# A minibinder against a saurian lipase domain

The target is a protein from Sauria that contains a partial α/β-hydrolase lipase domain. Its binding site combines an exposed β-strand edge with neighbouring helices and loops rich in nonpolar side chains.

Target sequence: MWLFVAVVCLMQQTTESEEFLRKRHLNPQEFMTTNEIIQYWGYPSEEYEILTEDGYYLQINRIPYGMHSSGKTGPRPVVLLVHGILLESRCWIANLPNNSLGFFLADAGYDVWMINARGTSWSRRHKTLSIDQEEFWDFSIHEIAIYDIPATINFILQKTKQEGLYVISQSQGGTLAHMGKERICPFQ

Starting minibinder, 64 residues: MPFHPHPDDIMFFVYVINPPDEEEKEALLSVLRQYLRFILGDDDDDDDDDDFTDANIKVFNLNN

Here is the predicted structure of the unmutated complex.
Amino acid sequence: MWLFVAVVCLMQQTTESEEFLRKRHLNPQEFMTTNEIIQYWGYPSEEYEILTEDGYYLQINRIPYGMHSSGKTGPRPVVLLVHGILLESRCWIANLPNNSLGFFLADAGYDVWMINARGTSWSRRHKTLSIDQEEFWDFSIHEIAIYDIPATINFILQKTKQEGLYVISQSQGGTLAHMGKERICPFQ
Amino acid sequence: MPFHPHPDDIMFFVYVINPPDEEEKEALLSVLRQYLRFILGDDDDDDDDDDFTDANIKVFNLNN
């Protein structure tokens, strides 16, 4: 009995591992982090963590320059890419470099930053709350606009020593029009 | 099947925060138009790319 149980467990575990490896081989980017995808295409990649005023830790990804931006001596203009609902930073780097806005902008000479808003796969930590608690998920696009975006902008401006930047959103543009300007340092 | 999605399916909202000058802002918008033209298909049947691209990019200035 013990031998048959052990064999079944090993066979089942082996079968699940083989399926996992097969899926990874067929769609490698599906199992990669944002940082891994950027590095896979040969771009420079940086990753940061910031803390919002209301206690959410956010992962911020950066492509500081592209494959064809040699010879530039001044600071690069800064772009922050803001994903839509149900997405995260990988949406900007999901295709070939010439068909992915993140890489396209980096190759055009921009310092590209990508937020992962609270609750996305890369931003599921809070100072005091757990993802198992209902209160962790008690937010809307409003909280993202007034807490996540200003905190991200302030970090970027401090890191790059820039006084301004461009925010690009693919959806819900009217929602981000209410971003918390009073929380952005140049507007304080 | 067409290579470009329907124009109403893609909209970029650009928030401009303390740009150093108008030339830098216009350079970014030009790059975004180039990108949108590429992914929405370059069919060359449309003589008025500015109208197409203007409908897909909305700009907000936050530097008052």
């Amino acid at each position: 009995m013990w031998l048959f149980v052990a064999v079944v467990c090993l066979m089942q575990q082996t079968t699940e591992s083989e399926e996992f490896l097969r899926k990874r081989h067929l769609n490698p980017q599906e199992f990669m982090t944002t940082n891994e995808i950027i590095q896979y295409w040969g771009y420079p990649s940086e990753e940061y963590e910031i803390l919002t005023e209301d206690g959410y830790y956010l992962q911020i990804n950066r492509i500081p320059y592209g494959m064809h931006s040699s010879g530039k001596t001044g600071p690069r203009p800064v772009v922050l890419l803001v994903h839509g609902i149900l997405l995260e930073s990988r949406c900007w780097i999901a295709n070939l470099p010439n068909n992915s806005l993140g890489f396209f902008l980096a190759d055009a000479g921009y310092d590209v930053w990508m937020i992962n808003a609270r609750g996305t796969s890369w931003s599921r930590r809070h100072k005091t709350l757990s993802i198992d608690q209902e209160e962790f998920w008690d937010f809307s696009i409003h909280e993202i606009a007034i807490y996540d975006i200003p905190a991200t902008i302030n970090f970027i401006l401090q890191k790059t020593k820039q006084e301004g930047l461009y925010v690009i959103s693919q959806s819900q543009g009217g929602t981000l029009a209410h971003m918390g300007k009073e929380r952005i340092c140049p507007f304080q | 099947m067409p290579f470009h999605p329907h124009p109403d399916d893609i909209m970029f909202f650009v928030y401009v925060i303390n740009p150093p000058d108008e030339e830098e802002k216009e350079a970014l918008l030009s790059v975004l138009r180039q990108y949108l033209r590429f992914i929405l298909g370059d069919d060359d049947d449309d003589d008025d790319d500015d109208d197409f691209t203007d409908a897909n990019i909305k700009v907000f200035n936050l530097n008052n």

All structures and changes in binding described here are computed, not measured.

In the starting complex, the binder's first strand pairs with the target's edge: Phe13, Tyr15 and Ile17 form backbone hydrogen bonds with target Ser169, Val167 and Leu165, respectively. The binder's first helix lies alongside, setting Glu24 and Leu28 against target Tyr166, and Tyr35 against target Leu101 and Phe104. Each variant carries substitutions in the binder and is compared with its parent, the best design so far.

## The helix and the strand beside it

Against the target, Met11→Tyr, Tyr35→Ile and Asn63→Met together make for a worse predicted binder. In the helix, Tyr35 lies against target Ser100, Leu101 and Phe104 and hydrogen-bonds to the Leu101 backbone. Isoleucine keeps the two hydrophobic neighbours but loses Ser100 and the bond. Loop positions 11 and 63 contribute little contact before or after, while binder Tyr15 and Leu62 both lose target Met179. The shorter side chain at 35 is a plausible cause, though it is not tested alone.

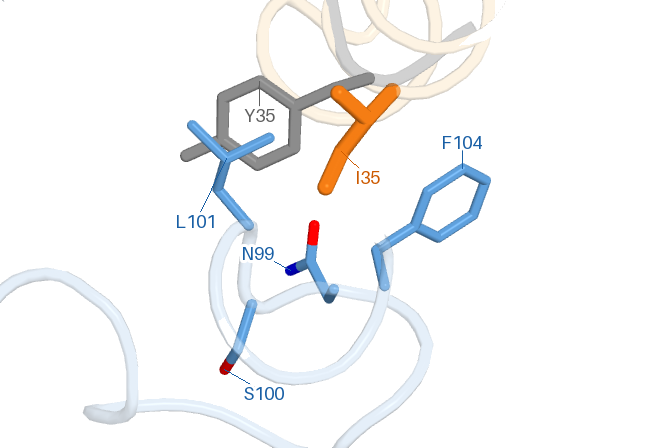
Tyr35→Ile, with the old binder laid onto the new pose, the old side chain in gray, the new in orange, and target Asn99, Ser100, Leu101 and Phe104 in blue. Here and below, any dashes link polar atoms that lie close in one sampled model; only those that persist from model to model count as bonds in the text.

When introduced alone, Glu24→Ile is predicted to impair binding. Both side chains reach from the helix to target Pro77 and Tyr166, but only glutamate hydrogen-bonds to the tyrosine. A few contacts appear elsewhere without making up the difference. A carboxylate is a natural partner for a phenolic hydroxyl, which suggests that a purely nonpolar replacement gives up something useful.

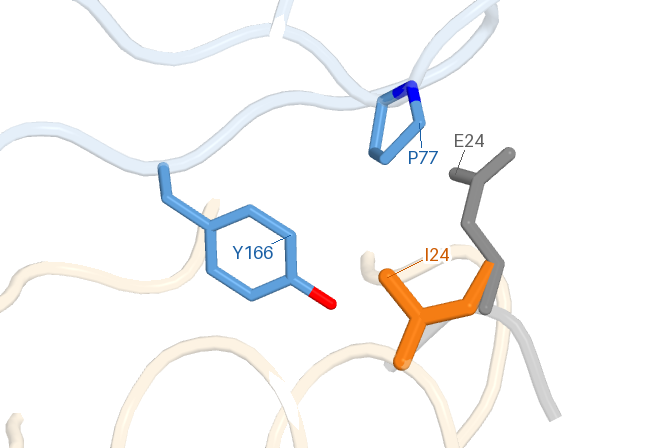
Glu24→Ile beside target Pro77 and Tyr166.

Predicted binding after Phe13→Ala, Glu24→Lys and Leu28→Phe is on par with that of the starting design, which is retained. Ala13 preserves the strand's backbone bond to target Ser169 but sheds the ring's packing. Lys24 only grazes target Tyr166. Phe28 occupies the same patch as leucine, formed by target Val79, Tyr110, Tyr166 and Ile168, without the backbone bond to Tyr110. The larger ring may offset these losses; in this combination, at least, the Glu24 hydrogen bond is dispensable.

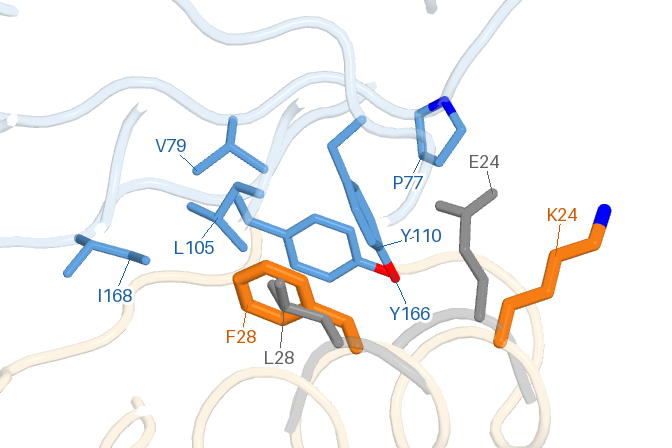
Leu28→Phe and Glu24→Lys among target Pro77, Val79, Tyr110, Tyr166 and Ile168.

Phe38→Leu makes for an essentially unchanged binder in the prediction and is not carried forward. Near the far end of the helix, phenylalanine rests against the target loop at Asn98 and Asn99, which leucine merely brushes. This polar rim probably offers a large hydrophobic ring little reward.

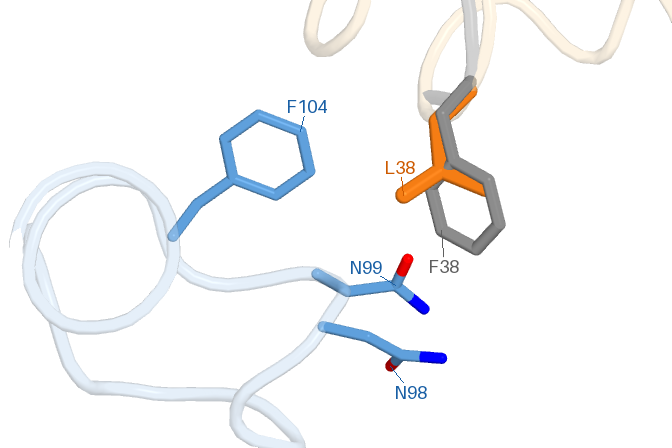
Phe38→Leu near target Asn98, Asn99 and Phe104.

Introduced together, Met11→Leu, Ile17→Leu and Pro19→Trp impair modelled binding. In the loop after the strand, Pro19 meets only target Tyr166, whereas tryptophan also reaches Pro77, Gln162, Gly164 and Leu165 and hydrogen-bonds to Tyr166. Leu17 keeps its strand pairing but trades target Phe187 for Ile184, and position 11 remains marginal. Meanwhile, binder Tyr15 loses its packing against target Val167 and Leu176. Disturbance along the strand may outweigh the broader loop contact, but no single substitution can be blamed.

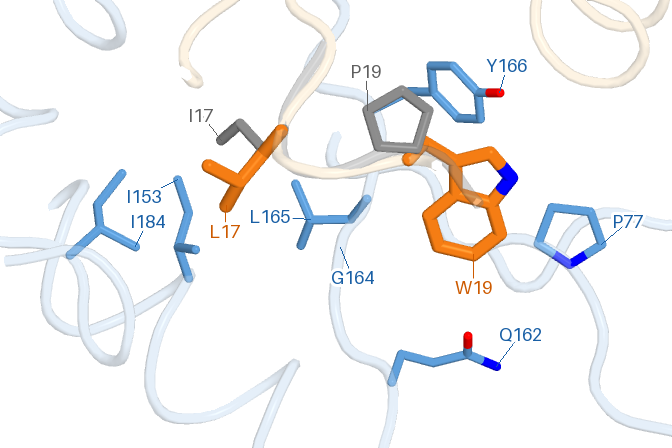
Ile17→Leu and Pro19→Trp with target Pro77, Gln162, Gly164, Leu165, Tyr166 and Ile184.

After Val14→Leu, Gln34→Phe and Tyr35→Ile, computed binding is far worse than that of the starting design. Leu14 reaches from the strand to target Tyr166, and Phe34 meets target Phe104 as glutamine does. Ile35 again forfeits target Ser100 and the bond to Leu101, while binder Phe12, Val31 and Phe38 lose contact with target Leu101, Ala108 and Asn98, respectively. The recurrence casts suspicion on Ile35, although the larger penalty suggests that the accompanying substitutions matter too.

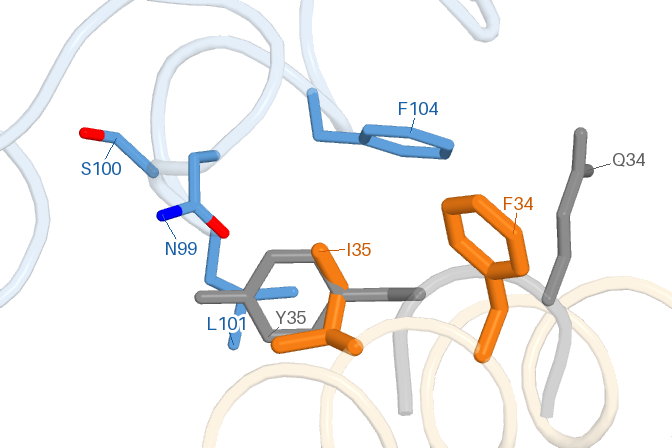
Tyr35→Ile and Gln34→Phe facing target Asn99, Ser100, Leu101 and Phe104.

## The entrance to the first strand

Against the target, Met11→His, Phe12→Leu and Phe13→Leu make for about the same predicted binding, so the starting design stays. His11 adds a backbone hydrogen bond with target Ser171, and Leu13 maintains the one with Ser169. Leu12 holds target Ile168 and Gln170 but no longer reaches Leu101. Binder Tyr35 also loses its bond to Leu101 and its contact with Ser100. Neither phenylalanine appears indispensable, though the extended strand pairing may conceal a cost.

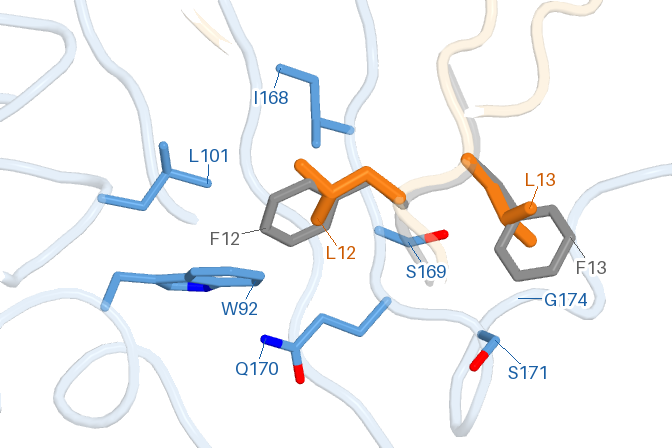
Phe12→Leu and Phe13→Leu along target Ile168 to Ser171, with Trp92, Leu101 and Gly174 also drawn.

On its own, Met11→Arg improves predicted binding, and this variant becomes the best design so far. The contacts do not explain the gain. Like methionine, arginine only skims target Ser169 and Gln170 from its loop. Binder Phe13 picks up target Gln170, while contacts with target Met179 and Val79 disappear elsewhere. A charged side chain may suit this lightly engaged position better than a hydrophobic one, but that is conjecture.

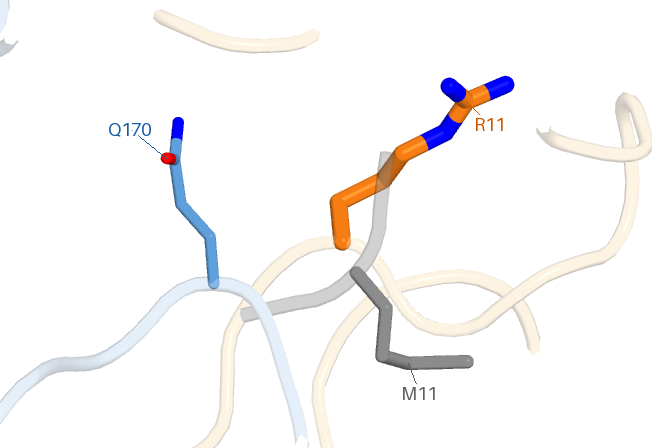
Met11→Arg near target Gln170.

## The helix face between target Phe104 and Tyr166

With Phe12→Leu, Gln34→Arg and Tyr35→Phe, binding is expected to be worse than that of the Arg11 design. Phe35 keeps all of tyrosine's packing partners but lacks the hydroxyl, and the bond to the target's Leu101 backbone goes. Leu12 retains only target Ile168, losing Leu101 and Gln170, while Arg34 settles more firmly against Phe104. Leu12 and the loss of that bond are tolerated in the His11 variant, so their cost, if they are responsible, seems to depend on context.

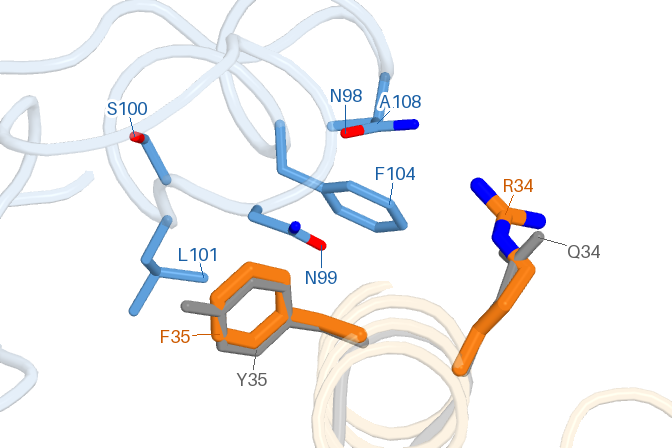
Tyr35→Phe and Gln34→Arg with target Asn98 to Leu101, Phe104 and Ala108.

Glu24→Gln, Leu28→Gly and Gln34→Asn make for a far worse predicted binder. Gln24 retains only a backbone hydrogen bond to target Tyr166. Gly28 keeps its backbone bond to target Tyr110 but has no side chain to lay against Tyr110 and Tyr166, and Asn34 finds no lasting partner. The whole pose shifts. Glycine both removes hydrophobic bulk and tends to destabilize helices, making it a likely contributor, although all three changes thin the same helix's contact with the target.

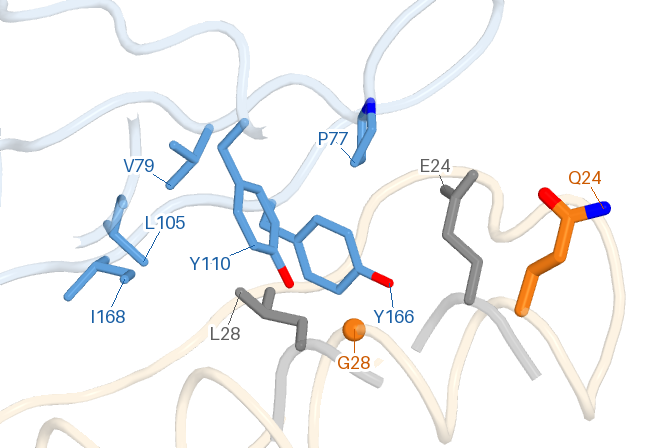
Leu28→Gly and Glu24→Gln among target Pro77, Val79, Tyr110, Tyr166 and Ile168.

## The loop between strand and helix

When introduced into the Arg11 design, Pro20→Trp is predicted to impair binding. Proline makes glancing contact with target Tyr166, whereas tryptophan makes no persistent contact at all. The substitution probably exchanges a residue that restrains the loop for a large ring with no target surface to cover.

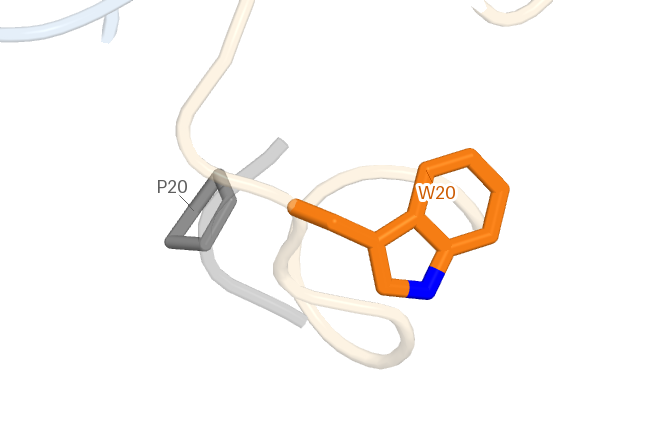
Pro20→Trp, with the old binder laid onto the new pose and no target residue close enough to draw.

Computed binding after Pro7→Leu, Asp9→Gly and Pro19→Ile is better than that of the best design so far, and all three are carried forward with Arg11. In the parent, Pro19 only grazes target Tyr166; isoleucine nestles against Gly164, Leu165 and Tyr166. Its neighbour Asn18 gains target Pro186, amid gains and losses along the helix. Positions 7 and 9 have no stable target contact before or after. Ile19 is therefore the most evident source of the gain, though indirect help from the other two remains possible.

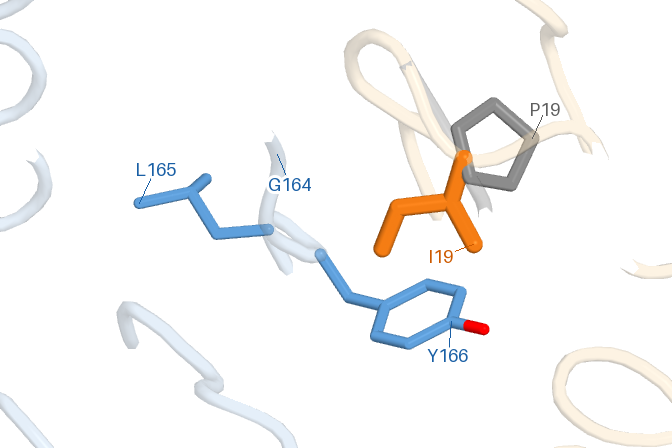
Pro19→Ile beside target Gly164, Leu165 and Tyr166.

Against the target, Ile19→His makes for a worse modelled binder. Histidine holds none of isoleucine's contacts with target Gly164, Leu165 and Tyr166. This single substitution isolates position 19 and suggests that a branched aliphatic side chain suits the patch better than a polar ring. Reach alone seems insufficient, given the earlier result for the combination containing Trp19.

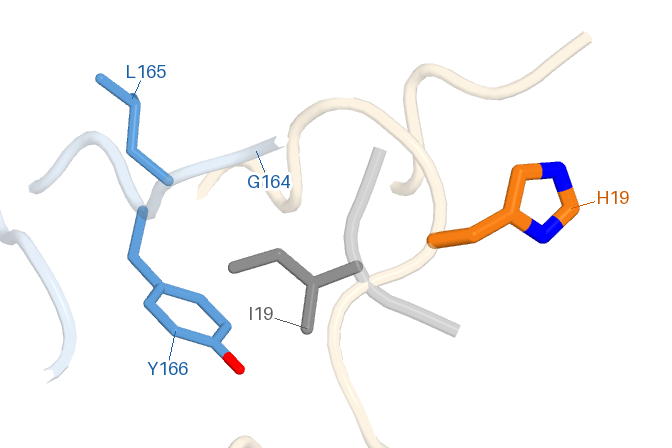
Ile19→His beside target Gly164, Leu165 and Tyr166.

## The second strand and outlying loops

Together, Ile10→Leu, Asp50→Asn and Leu62→Phe are expected to impair binding. On the binder's second strand, Leu62 sits against target Ala177, His178 and Phe187, whereas phenylalanine loses all of them. Binder Asn18 and Asn64 also release target Pro186. Leu10 gains target Gln170 and Arg11 forms a backbone bond with target Ser171, while position 50, in the second helix, stays out of contact. The rigid ring may fit poorly at 62, but it need not account for the whole loss.

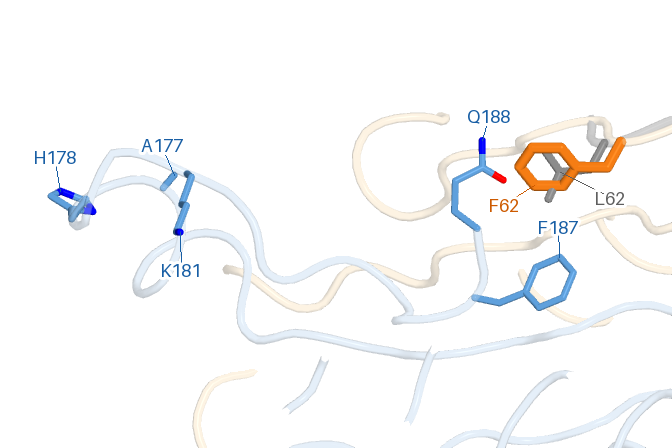
Leu62→Phe with target Ala177, His178, Lys181, Phe187 and Gln188.

Predicted binding after Ile10→Leu alone is worse than that of the best design so far. Neither side chain engages the target steadily from this loop, and binder Tyr35 even gains a hydrogen bond to the target's Asn99 backbone. The contacts leave the result unexplained, but it cautions against attributing the preceding loss entirely to Phe62.

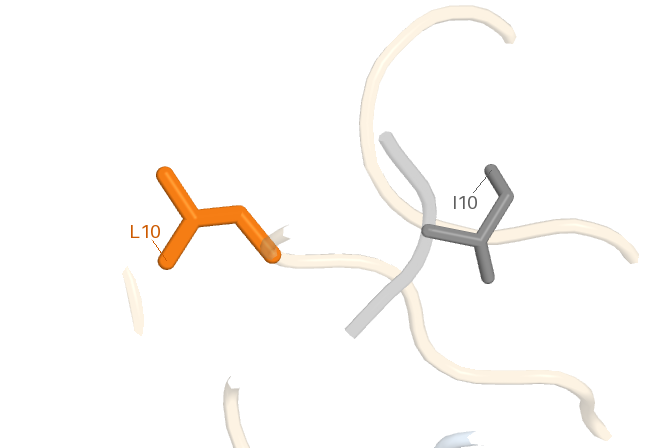
Ile10→Leu, with the old binder laid onto the new pose and no target residue near enough to show.

Gly41→Phe makes for a worse binder in the prediction. This position, in the loop after the first helix, has no lasting target contact with either residue, and the scattered changes elsewhere offer no clear explanation. Glycine may permit a backbone turn that phenylalanine adopts less readily.

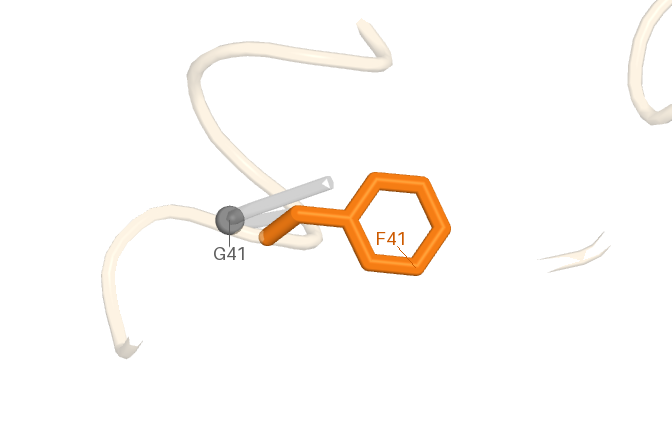
Gly41→Phe, with no target residue close enough to draw.

## The interface as a whole

The best design overall carries Pro7→Leu, Asp9→Gly, Met11→Arg and Pro19→Ile. It is predicted to bind better than the starting design, and its interface is modelled with confidence.

Final sequence: MPFHPHLDGIRFFVYVINIPDEEEKEALLSVLRQYLRFILGDDDDDDDDDDFTDANIKVFNLNN

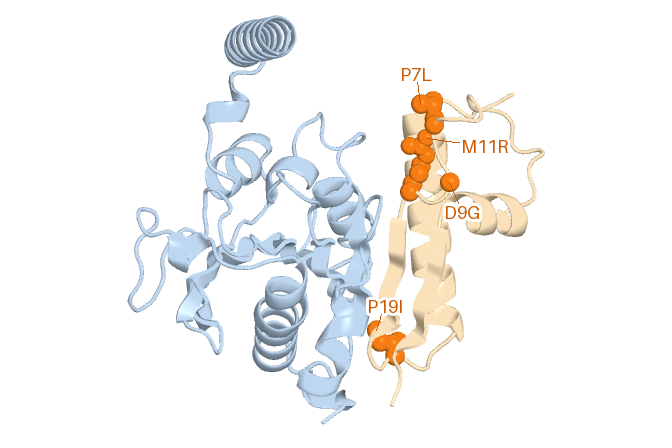
The final complex, with the target in pale blue, the binder in pale orange and the side chains that differ from the start as orange spheres.

The predictions favor a binder that pairs with the target's strand edge and covers the adjoining hydrophobic surface with a helix. Binder positions 13, 15 and 17 supply the backbone bonds, with some latitude in side-chain size at 13. Along the helix, the favored residues are glutamate over isoleucine at 24, beside target Tyr166; a substantial hydrophobe at 28, against Tyr110 and Tyr166; and tyrosine at 35, against Leu101 and Phe104. Leucine appears to suit position 62, near target Phe187. The evidence for 13, 28, 35 and 62 comes only from combined substitutions.

In the loops, the predictions favor isoleucine at 19, against target Gly164 to Tyr166, and arginine over methionine at 11. They also favor keeping Ile10, Pro20 and Gly41, despite their scant contact. They argue against stripping side chains from the helix face, placing histidine at 19, or adding large aromatic rings at 20 and 41, where the target offers them no steady partner.